Mutating a nanobody against a Burkholderia acyl carrier protein

The starting design is a nanobody (VHH) of 125 residues that sits with all three of its binding loops, CDR1, CDR2 and CDR3, against a largely helical patch of acyl carrier protein from the Burkholderia cepacia complex.

Target sequence: MQPVTDHEPADQTRTALEGQIITALAGILDCDAETLSPIGRFDELGLDSLTSFRFAARLEEQLGTAIDVEWLYDYPTPGDLAAFLCTQC

Starting binder sequence: EVQLVESGGGLVEAGGSLRLSCVASGLTSGIAAMAWFRQVPGQEREFVSHIRVIGGGTYYADSVKGRFTISRDNAKNAMYLQMNELKPDDTAVYYCAAANRFGRDYYNPEVYDFWGQGTQVTVSS

Backbone model:
Amino acid sequence: MQPVTDHEPADQTRTALEGQIITALAGILDCDAETLSPIGRFDELGLDSLTSFRFAARLEEQLGTAIDVEWLYDYPTPGDLAAFLCTQC
Amino acid sequence: EVQLVESGGGLVEAGGSLRLSCVASGLTSGIAAMAWFRQVPGQEREFVSHIRVIGGGTYYADSVKGRFTISRDNAKNAMYLQMNELKPDDTAVYYCAAANRFGRDYYNPEVYDFWGQGTQVTVSS
């Protein structure tokens, strides 16, 4: 609907990335995406070292860009990670 | 339930070396970071070094940089601290610690969920 512009608001891009992150996370945790929050911490939801690699791989496939599992240490919620990914757009 | 057991402490002359080991057992799949802290009686625990389980990133207190090396053997669930060029000021009880959570200030002892019993390191002048 909306034409591509140089001025698309960063918060709309961040919100879209949050949704994609939450979708990937829901798939890994085998839960409904509606139960997940952009302020919920990955580690508190039960993401461990093995499922973190699976999550990063799922998200990488979904976004078409490399996802470094170590980012989970620095960006521990979907909102934090989305904000970071937005700075790399 | 994670249990941490330290070993390798002892008496060493200044300028010498020691290698500390920490073996983790129990429900270890959730560990995000492991660390070494040290404590002199009557003082707070001092951060020495930590390692991220994913990626293996290593971090050191300024007082030990270049002399100490932290490492981990994933297959054995073991963490090591190679301590070189030891000084009398390095004398302390050394503790192994583990944290289950990502995105924590791993320099802060309060973020660690599990602790070992400690191993004494004594550096004589």
């Amino acid at each position: 609907m909306q034409p591509v512009t140089d001025h698309e608001p960063a918060d709309q891009t961040r919100t879209a990335l949050e949704g994609q992150i939450i979708t990937a996370l829901a798939g890994i945790l085998d839960c409904d995406a509606e139960t997940l929050s952009p302020i919920g911490r990955f580690d508190e939801l039960g993401l461990d070292s093995l499922t973190s690699f699976r999550f990063a791989a799922r998200l990488e496939e979904q976004l078409g860009t490399a996802i470094d599992v170590e980012w989970l240490y620095d960006y521990p919620t979907p909102g934090d990670l989305a904000a970071f990914l937005c700075t790399q757009c | 339930e994670v249990q941490l057991v330290e070993s390798g402490g002892g008496l060493v002359e200044a300028g010498g070396s020691l290698r500390l080991s920490c073996v983790a057992s129990g429900l270890t799949s959730g560990i995000a970071a492991m660390a070494w802290f040290r404590q002199v009686p009557g003082q707070e625990r001092e951060f020495v070094s930590h390692i991220r389980v994913i990626g293996g990133g290593t971090y050191y207190a300024d007082s030990v940089k270049g002399r100490f090396t932290i490492s981990r053997d994933n297959a054995k669930n073991a963490m090591y601290l190679q301590m070189n060029e030891l000084k009398p000021d390095d004398t302390a009880v050394y503790y192994c610690a583990a944290a289950n959570r990502f995105g924590r200030d791993y320099y802060n002892p309060e973020v660690y969920d599990f602790w070992g019993q400690g191993t004494q390191v004594t550096v004589s002048s």

All structures here are computed, so read every effect on binding as a prediction rather than a measurement. Numbering runs sequentially along each chain and follows no antibody scheme.

The loops converge on target Tyr73. Binder Arg52, Ile54, Phe102 and Tyr106 pack against it, while the backbones of binder Ala32, Val53, Ile54 and Gly103 hydrogen-bond to it. Nearby, Arg52 forms salt bridges with target Glu70 and Asp74, and binder Arg101 rests against target Asp43. Each variant makes one mutation in the best design so far.

1. True or false: the Asn100 to Phe variant would outperform the starting design in binding the target. False, the two are predicted to tie. Asn100, in CDR3, only grazes target Asp43, and Phe finds no lasting contact. A larger hydrophobic side chain seems to offer little when it has nothing to lie against. The starting design is kept.

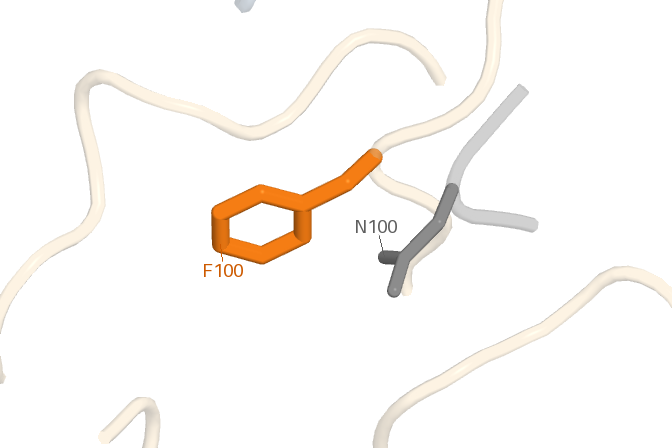
Asn100 to Phe, with the old side chain gray and the new one orange; target residues, blue in close-ups, are too distant to appear here. Dashes in these pictures mark polar contacts in a single prediction; the text counts only contacts that most of the models share.

2. Would Tyr106 to Leu compromise the binder's hold on the target? Yes, the predicted hold is far weaker. Tyr106, in CDR3, lies against target Tyr73, and with Leu the binder cannot be placed reliably. Leu is hydrophobic but lacks the broad, flat ring that probably suits this aromatic neighbor.

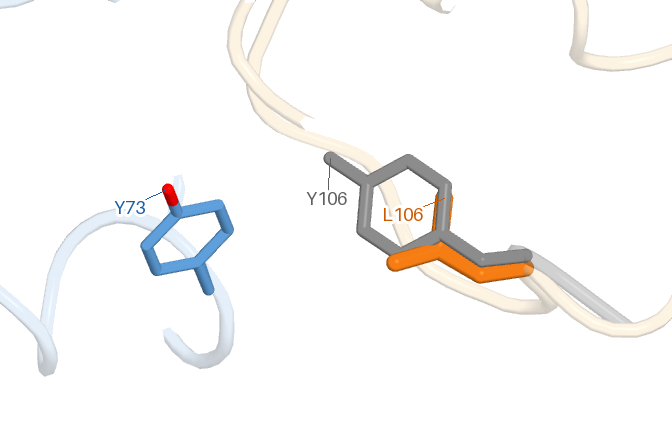
Tyr106 to Leu, laid onto the earlier pose beside target Tyr73.

3. Is Ala32 to Asp likely to hurt the interaction with the target? Yes, it is expected to hurt badly. Ala32, in CDR1, hydrogen-bonds to target Tyr73 through its backbone, and the variant has no dependable bound position. Asp has the same backbone groups, so the trouble may lie in fitting a larger, charged side chain so near the center of the interface.

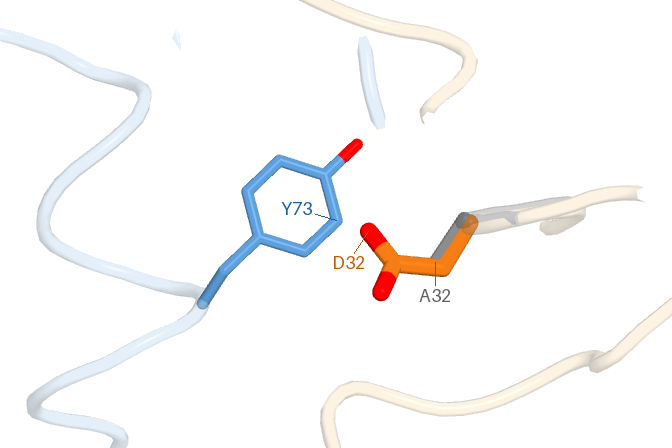
Ala32 to Asp, overlaid on the earlier pose with target Tyr73.

4. Does Phe102 to Pro favor binding or disfavor it? It strongly disfavors predicted binding. This CDR3 residue packs against target Asp43, Leu72 and Tyr73, and its backbone hydrogen-bonds to target Arg41. No convincing complex emerges with Pro, which removes the aromatic ring and constrains the backbone; either change could be responsible.

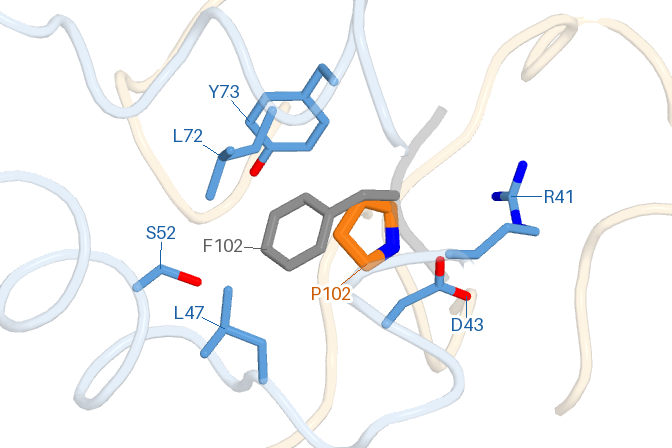
Phe102 to Pro, laid onto the earlier pose among target Arg41, Asp43, Leu72 and Tyr73.

5. Is Ile54 to Pro harmful or helpful to the complex? Harmful, according to the prediction. From CDR2, Ile54 contacts target Ser49, Phe53, Val69 and Tyr73, a mostly hydrophobic surface suited to its branched side chain. The variant's placement is uncertain. Pro probably covers that surface less well and may disturb the backbone hydrogen bond to target Tyr73.

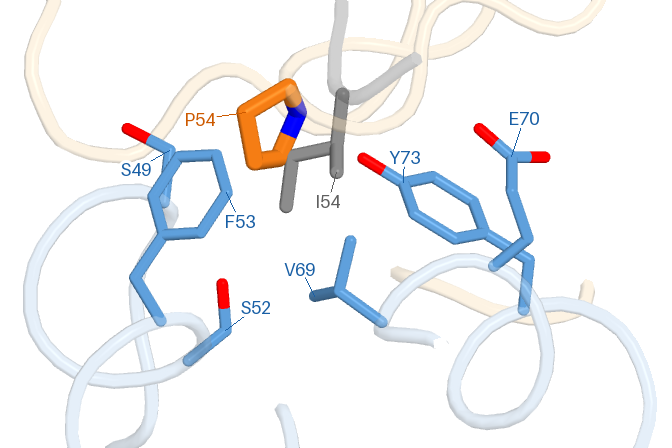
Ile54 to Pro, with target Ser49, Phe53, Val69 and Tyr73.

6. Does Arg52 to Tyr make the binder bind better? No, modeled binding is far worse. Arg52, in CDR2, pairs its positive charge with target Glu70 and Asp74 while leaning on target Tyr73. The variant settles into no clear arrangement. A tyrosine could still offer packing, but it cannot form salt bridges, which suggests that the charge matters.

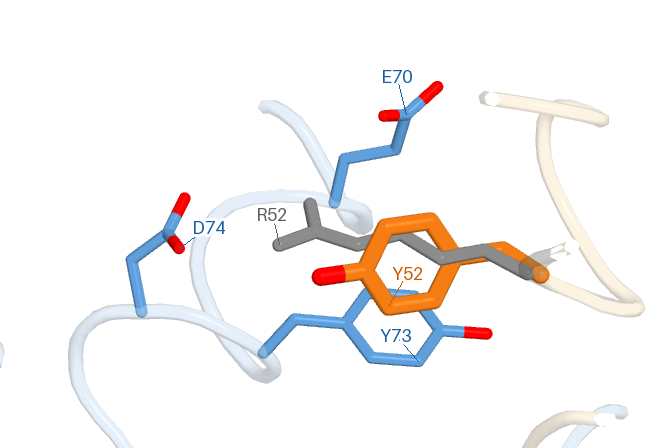
Arg52 to Tyr, overlaid on the earlier pose with target Glu70, Tyr73 and Asp74.

7. True or false: the Gly56 to Asp variant would outperform the best design so far. False, their predicted binding is about equal. Both Gly and Asp at this CDR2 position merely brush target Glu70, perhaps too lightly for the like charges to matter much. Binder Arg101 loses its packing against target Asp43 at no evident net cost. The mutation is not kept.

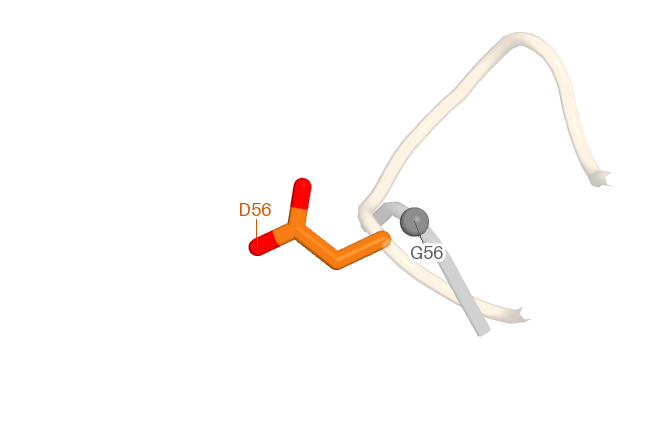
Gly56 to Asp, with no target residue near enough to draw.

8. Would Gly55 to Leu loosen the binder's hold? Yes, the hold is predicted to suffer greatly. Gly55, in CDR2, makes only glancing contact with target Glu70, yet the variant cannot be positioned with confidence. That contact does not explain the loss; the loop may need glycine's small size or backbone freedom here.

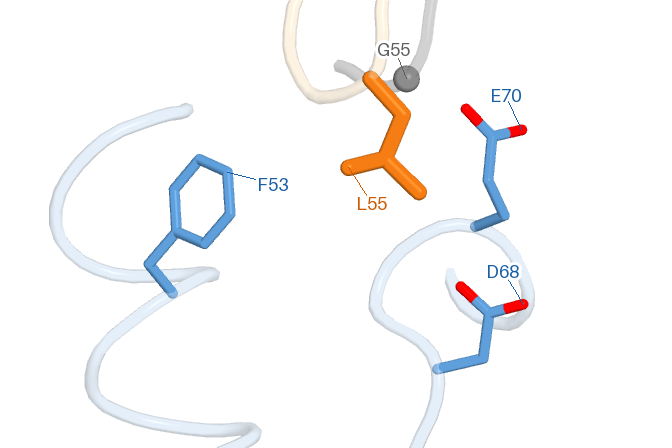
Gly55 to Leu, with target Phe53, Asp68 and Glu70.

9. Is Arg52 to Pro likely to hurt the interaction? Yes, the computed interaction is far poorer. Pro has neither the reach nor the charge to bridge to target Glu70 and Asp74 as Arg does, and it may also distort CDR2. The variant yields no trustworthy complex in which to check this.

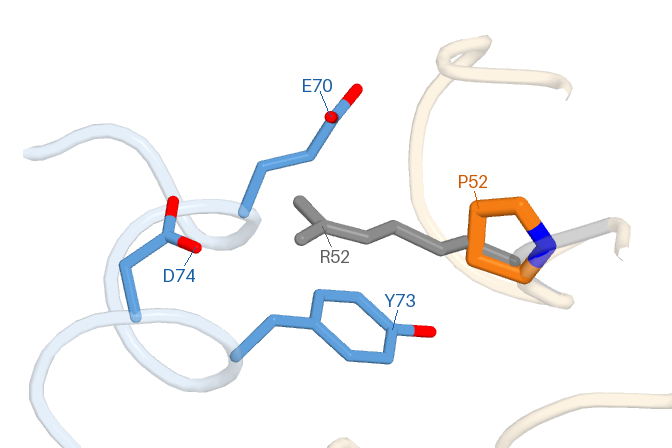
Arg52 to Pro, laid onto the earlier pose with target Glu70, Tyr73 and Asp74.

10. Does Gly103 to Leu favor binding or disfavor it? It favors binding in the prediction. This CDR3 position gives up its backbone-to-backbone hydrogen bond with target Tyr73, and Leu only skims target Arg41 and Tyr73. However, binder Arg104 takes over the backbone bond, and binder Ile54 gains packing against target Ser52. The loops appear to settle more favorably, even though binder Arg101 now approaches the like charge of target Arg41. This variant becomes the best design so far.

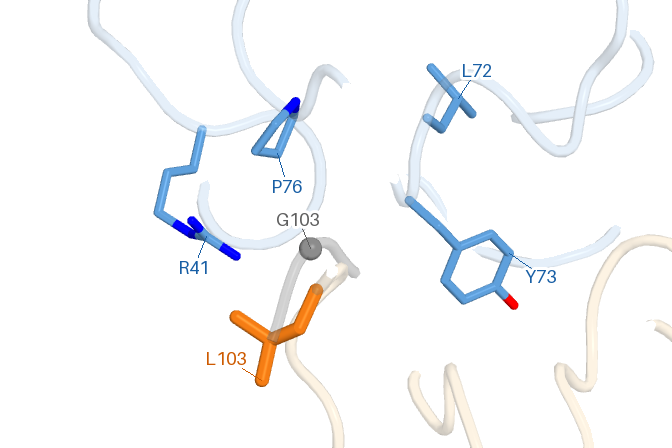
Gly103 to Leu, with target Arg41, Leu72, Tyr73 and Pro76.

11. Is Leu103 to Phe harmful or helpful to the complex? Helpful, with better predicted binding. Where Leu lightly touches target Arg41 and Tyr73, Phe grazes only Tyr73. The new contact lies elsewhere in CDR3, where binder Arg101 forms a salt bridge with target Asp43, so the ring may act indirectly by shaping the loop. Phe103 is carried forward.

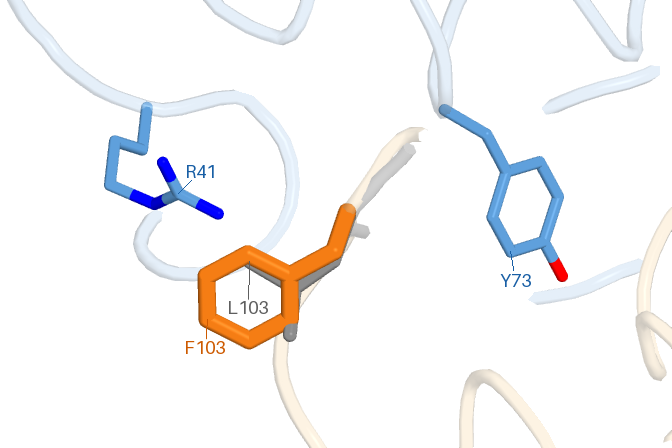
Leu103 to Phe, with target Arg41 and Tyr73.

12. Does Gly30 to Asp make the binder bind better? No, it is predicted to bind much worse than the Phe103 design. Gly30, in CDR1, has no persistent contact with the target, and the variant has no reliable placement, so contacts leave this result unexplained. Asp might strain the loop or bring unwelcome charge toward an acidic surface.

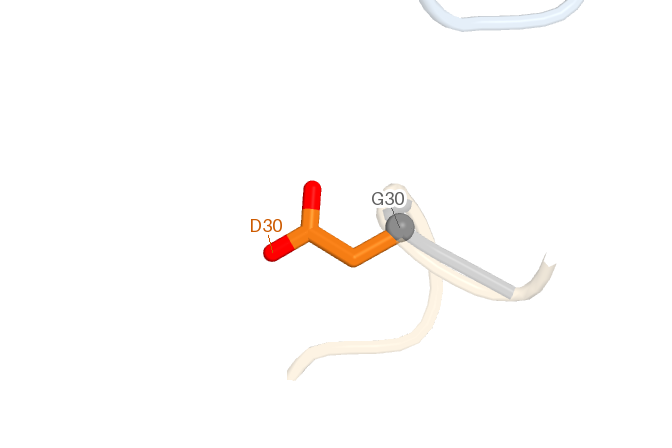
Gly30 to Asp, laid onto the earlier pose, with no target residue close enough to show.

13. True or false: the Ser29 to Gly variant would outperform the best design so far. False, its predicted binding falls far short. Ser29, in CDR1, just brushes target Asp48, whereas Gly makes a backbone hydrogen bond to target Ser49. Meanwhile, binder Val53 loses its backbone bond to target Tyr73, and binder Ile54 loses its packing against target Ser52. These losses seem to outweigh both the new bond and the separation of binder Arg101 from target Arg41.

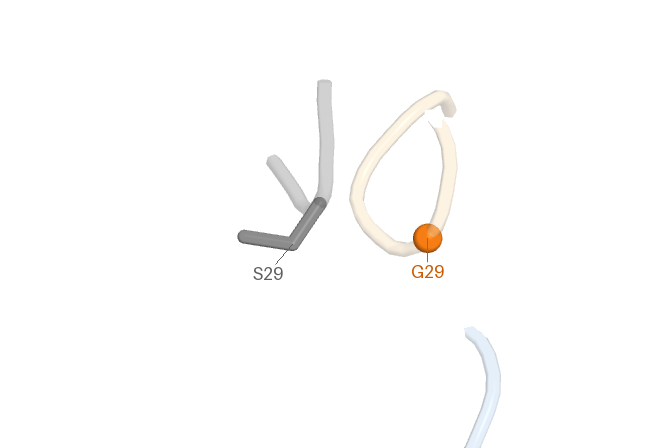
Ser29 to Gly, with no target residue near enough to draw.

14. Would Arg52 to Gly compromise the binder's hold? Yes, severely, by prediction. Gly removes the whole side chain that pairs with target Glu70 and Asp74 and lies along target Tyr73, and the binder's position becomes uncertain. With Tyr, Pro and Gly all faring badly, the simplest reading is that this site needs a long, positively charged residue.

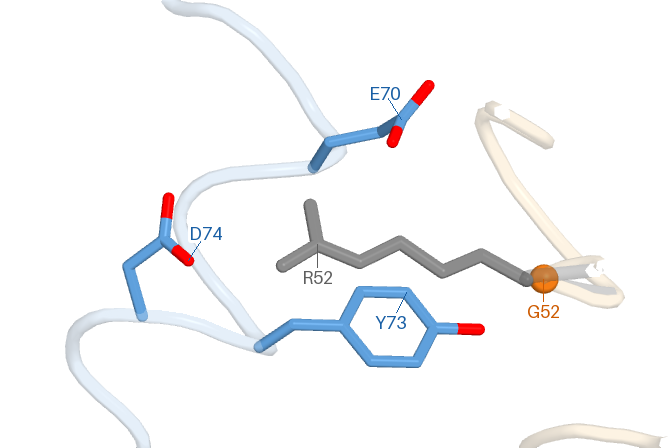
Arg52 to Gly, overlaid on the earlier pose with target Glu70, Tyr73 and Asp74.

15. Is Gly56 to Asn likely to hurt the interaction? Yes, it is expected to weaken it. The faint contact with target Glu70 disappears, as does the salt bridge from binder Arg101 to target Asp43. Asp at this position also disturbs Arg101 but is roughly neutral, possibly because the starting design has no such bridge to lose.

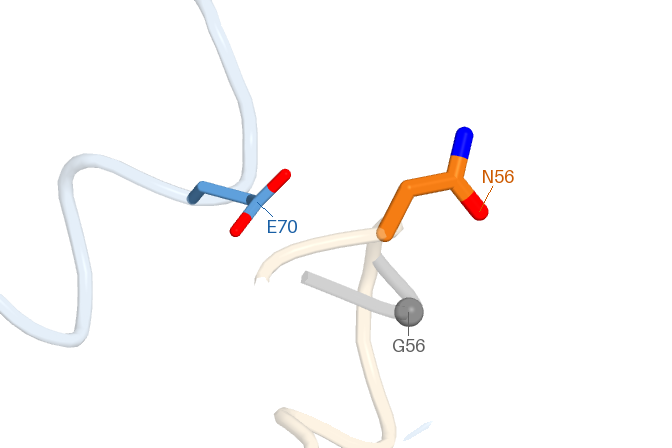
Gly56 to Asn, with target Glu70.

16. Does Tyr106 to Thr favor binding or disfavor it? It heavily disfavors modeled binding. Thr retains a hydroxyl group but is probably too short to replace the packing against target Tyr73, and no well-defined complex results. Together with the Leu variant, this points to the aromatic ring as the useful feature.

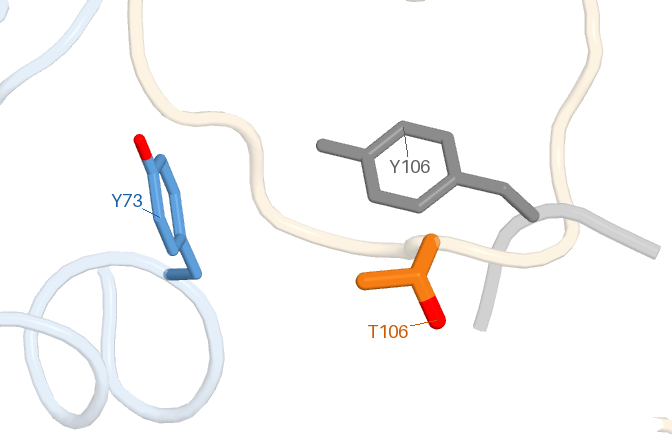
Tyr106 to Thr, with target Tyr73.

17. Is Gly57 to Ser harmful or helpful to the complex? It is predicted to be helpful. Gly57, in CDR2, already hydrogen-bonds to target Glu70 through its backbone. Ser preserves that bond and also engages Glu70 with its side chain. A small hydroxyl donor suits a carboxylate, which plausibly explains the gain. Ser57 joins Phe103 in the best design so far.

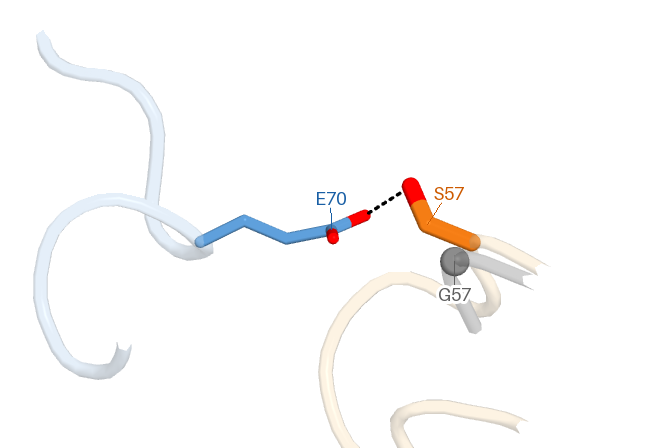
Gly57 to Ser, with target Glu70.

18. Does Ile54 to Gly make the binder bind better? No, computed binding drops sharply. The backbone hydrogen bond to target Tyr73 survives, but the packing against target Ser49, Ser52, Phe53, Val69 and Tyr73 is gone. New backbone bonds from binder Ser29 and Ile31 to target Ser49 apparently cannot make up for the missing hydrophobic side chain.

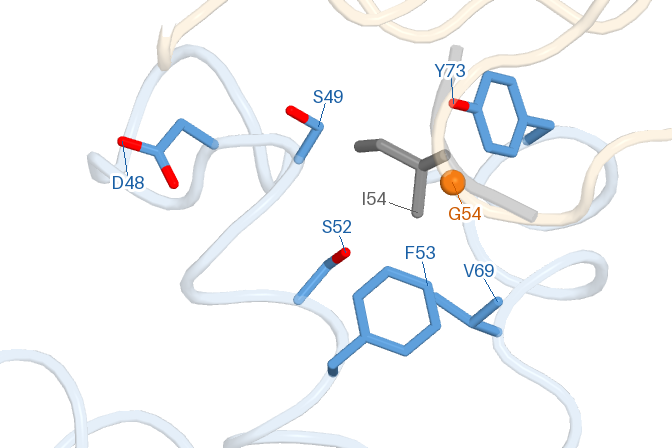
Ile54 to Gly, with target Ser49, Ser52, Phe53, Val69 and Tyr73.

The best design overall is variant 17, which carries Gly57 to Ser and Gly103 to Phe, the latter reached by way of Leu. Its predicted binding is far better than that of the starting design, although confidence in the modeled interface is only moderate.

Final binder sequence: EVQLVESGGGLVEAGGSLRLSCVASGLTSGIAAMAWFRQVPGQEREFVSHIRVIGGSTYYADSVKGRFTISRDNAKNAMYLQMNELKPDDTAVYYCAAANRFFRDYYNPEVYDFWGQGTQVTVSS

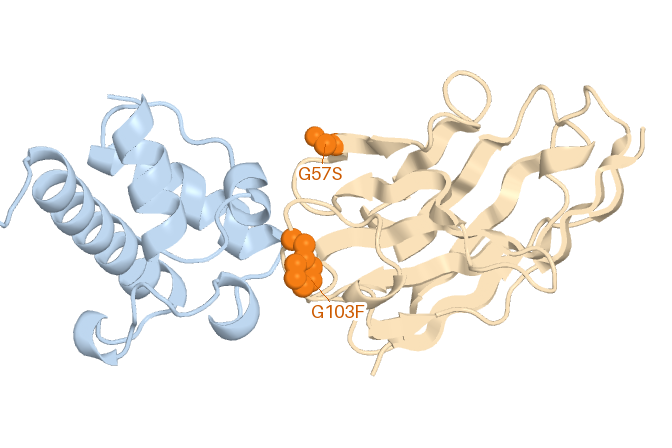
The whole final complex, with the target pale blue, the binder pale orange and the changed binder side chains, Ser57 and Phe103, as orange spheres.

The predictions favor a binder that surrounds target Tyr73 and complements the acidic residues beside it. That means a long, positive Arg at binder position 52 for target Glu70 and Asp74, a branched, hydrophobic Ile at 54 for the surface around target Phe53 and Val69, and aromatic rings at 102 and 106. Backbone hydrogen bonds from binder Ala32, Val53 and Arg104 also hold target Tyr73, while a small hydrogen-bond donor at binder position 57 suits target Glu70.

At binder position 103, they favor a bulky hydrophobic residue, Phe more than Leu, apparently for its effect on neighboring contacts. The salt bridge from binder Arg101 to target Asp43 is less dependable, since the final model shows only packing there.

The predictions argue against Pro at binder positions 52, 54 and 102, against stripping away the side chains at 52 or 54, and against losing the ring at 106. They also favor leaving binder Ser29, Gly30, Ala32 and Gly55 alone, and show no gain from the replacements tried at Gly56. Small loop residues can matter greatly to predicted binding even when their side chains offer the target little or nothing.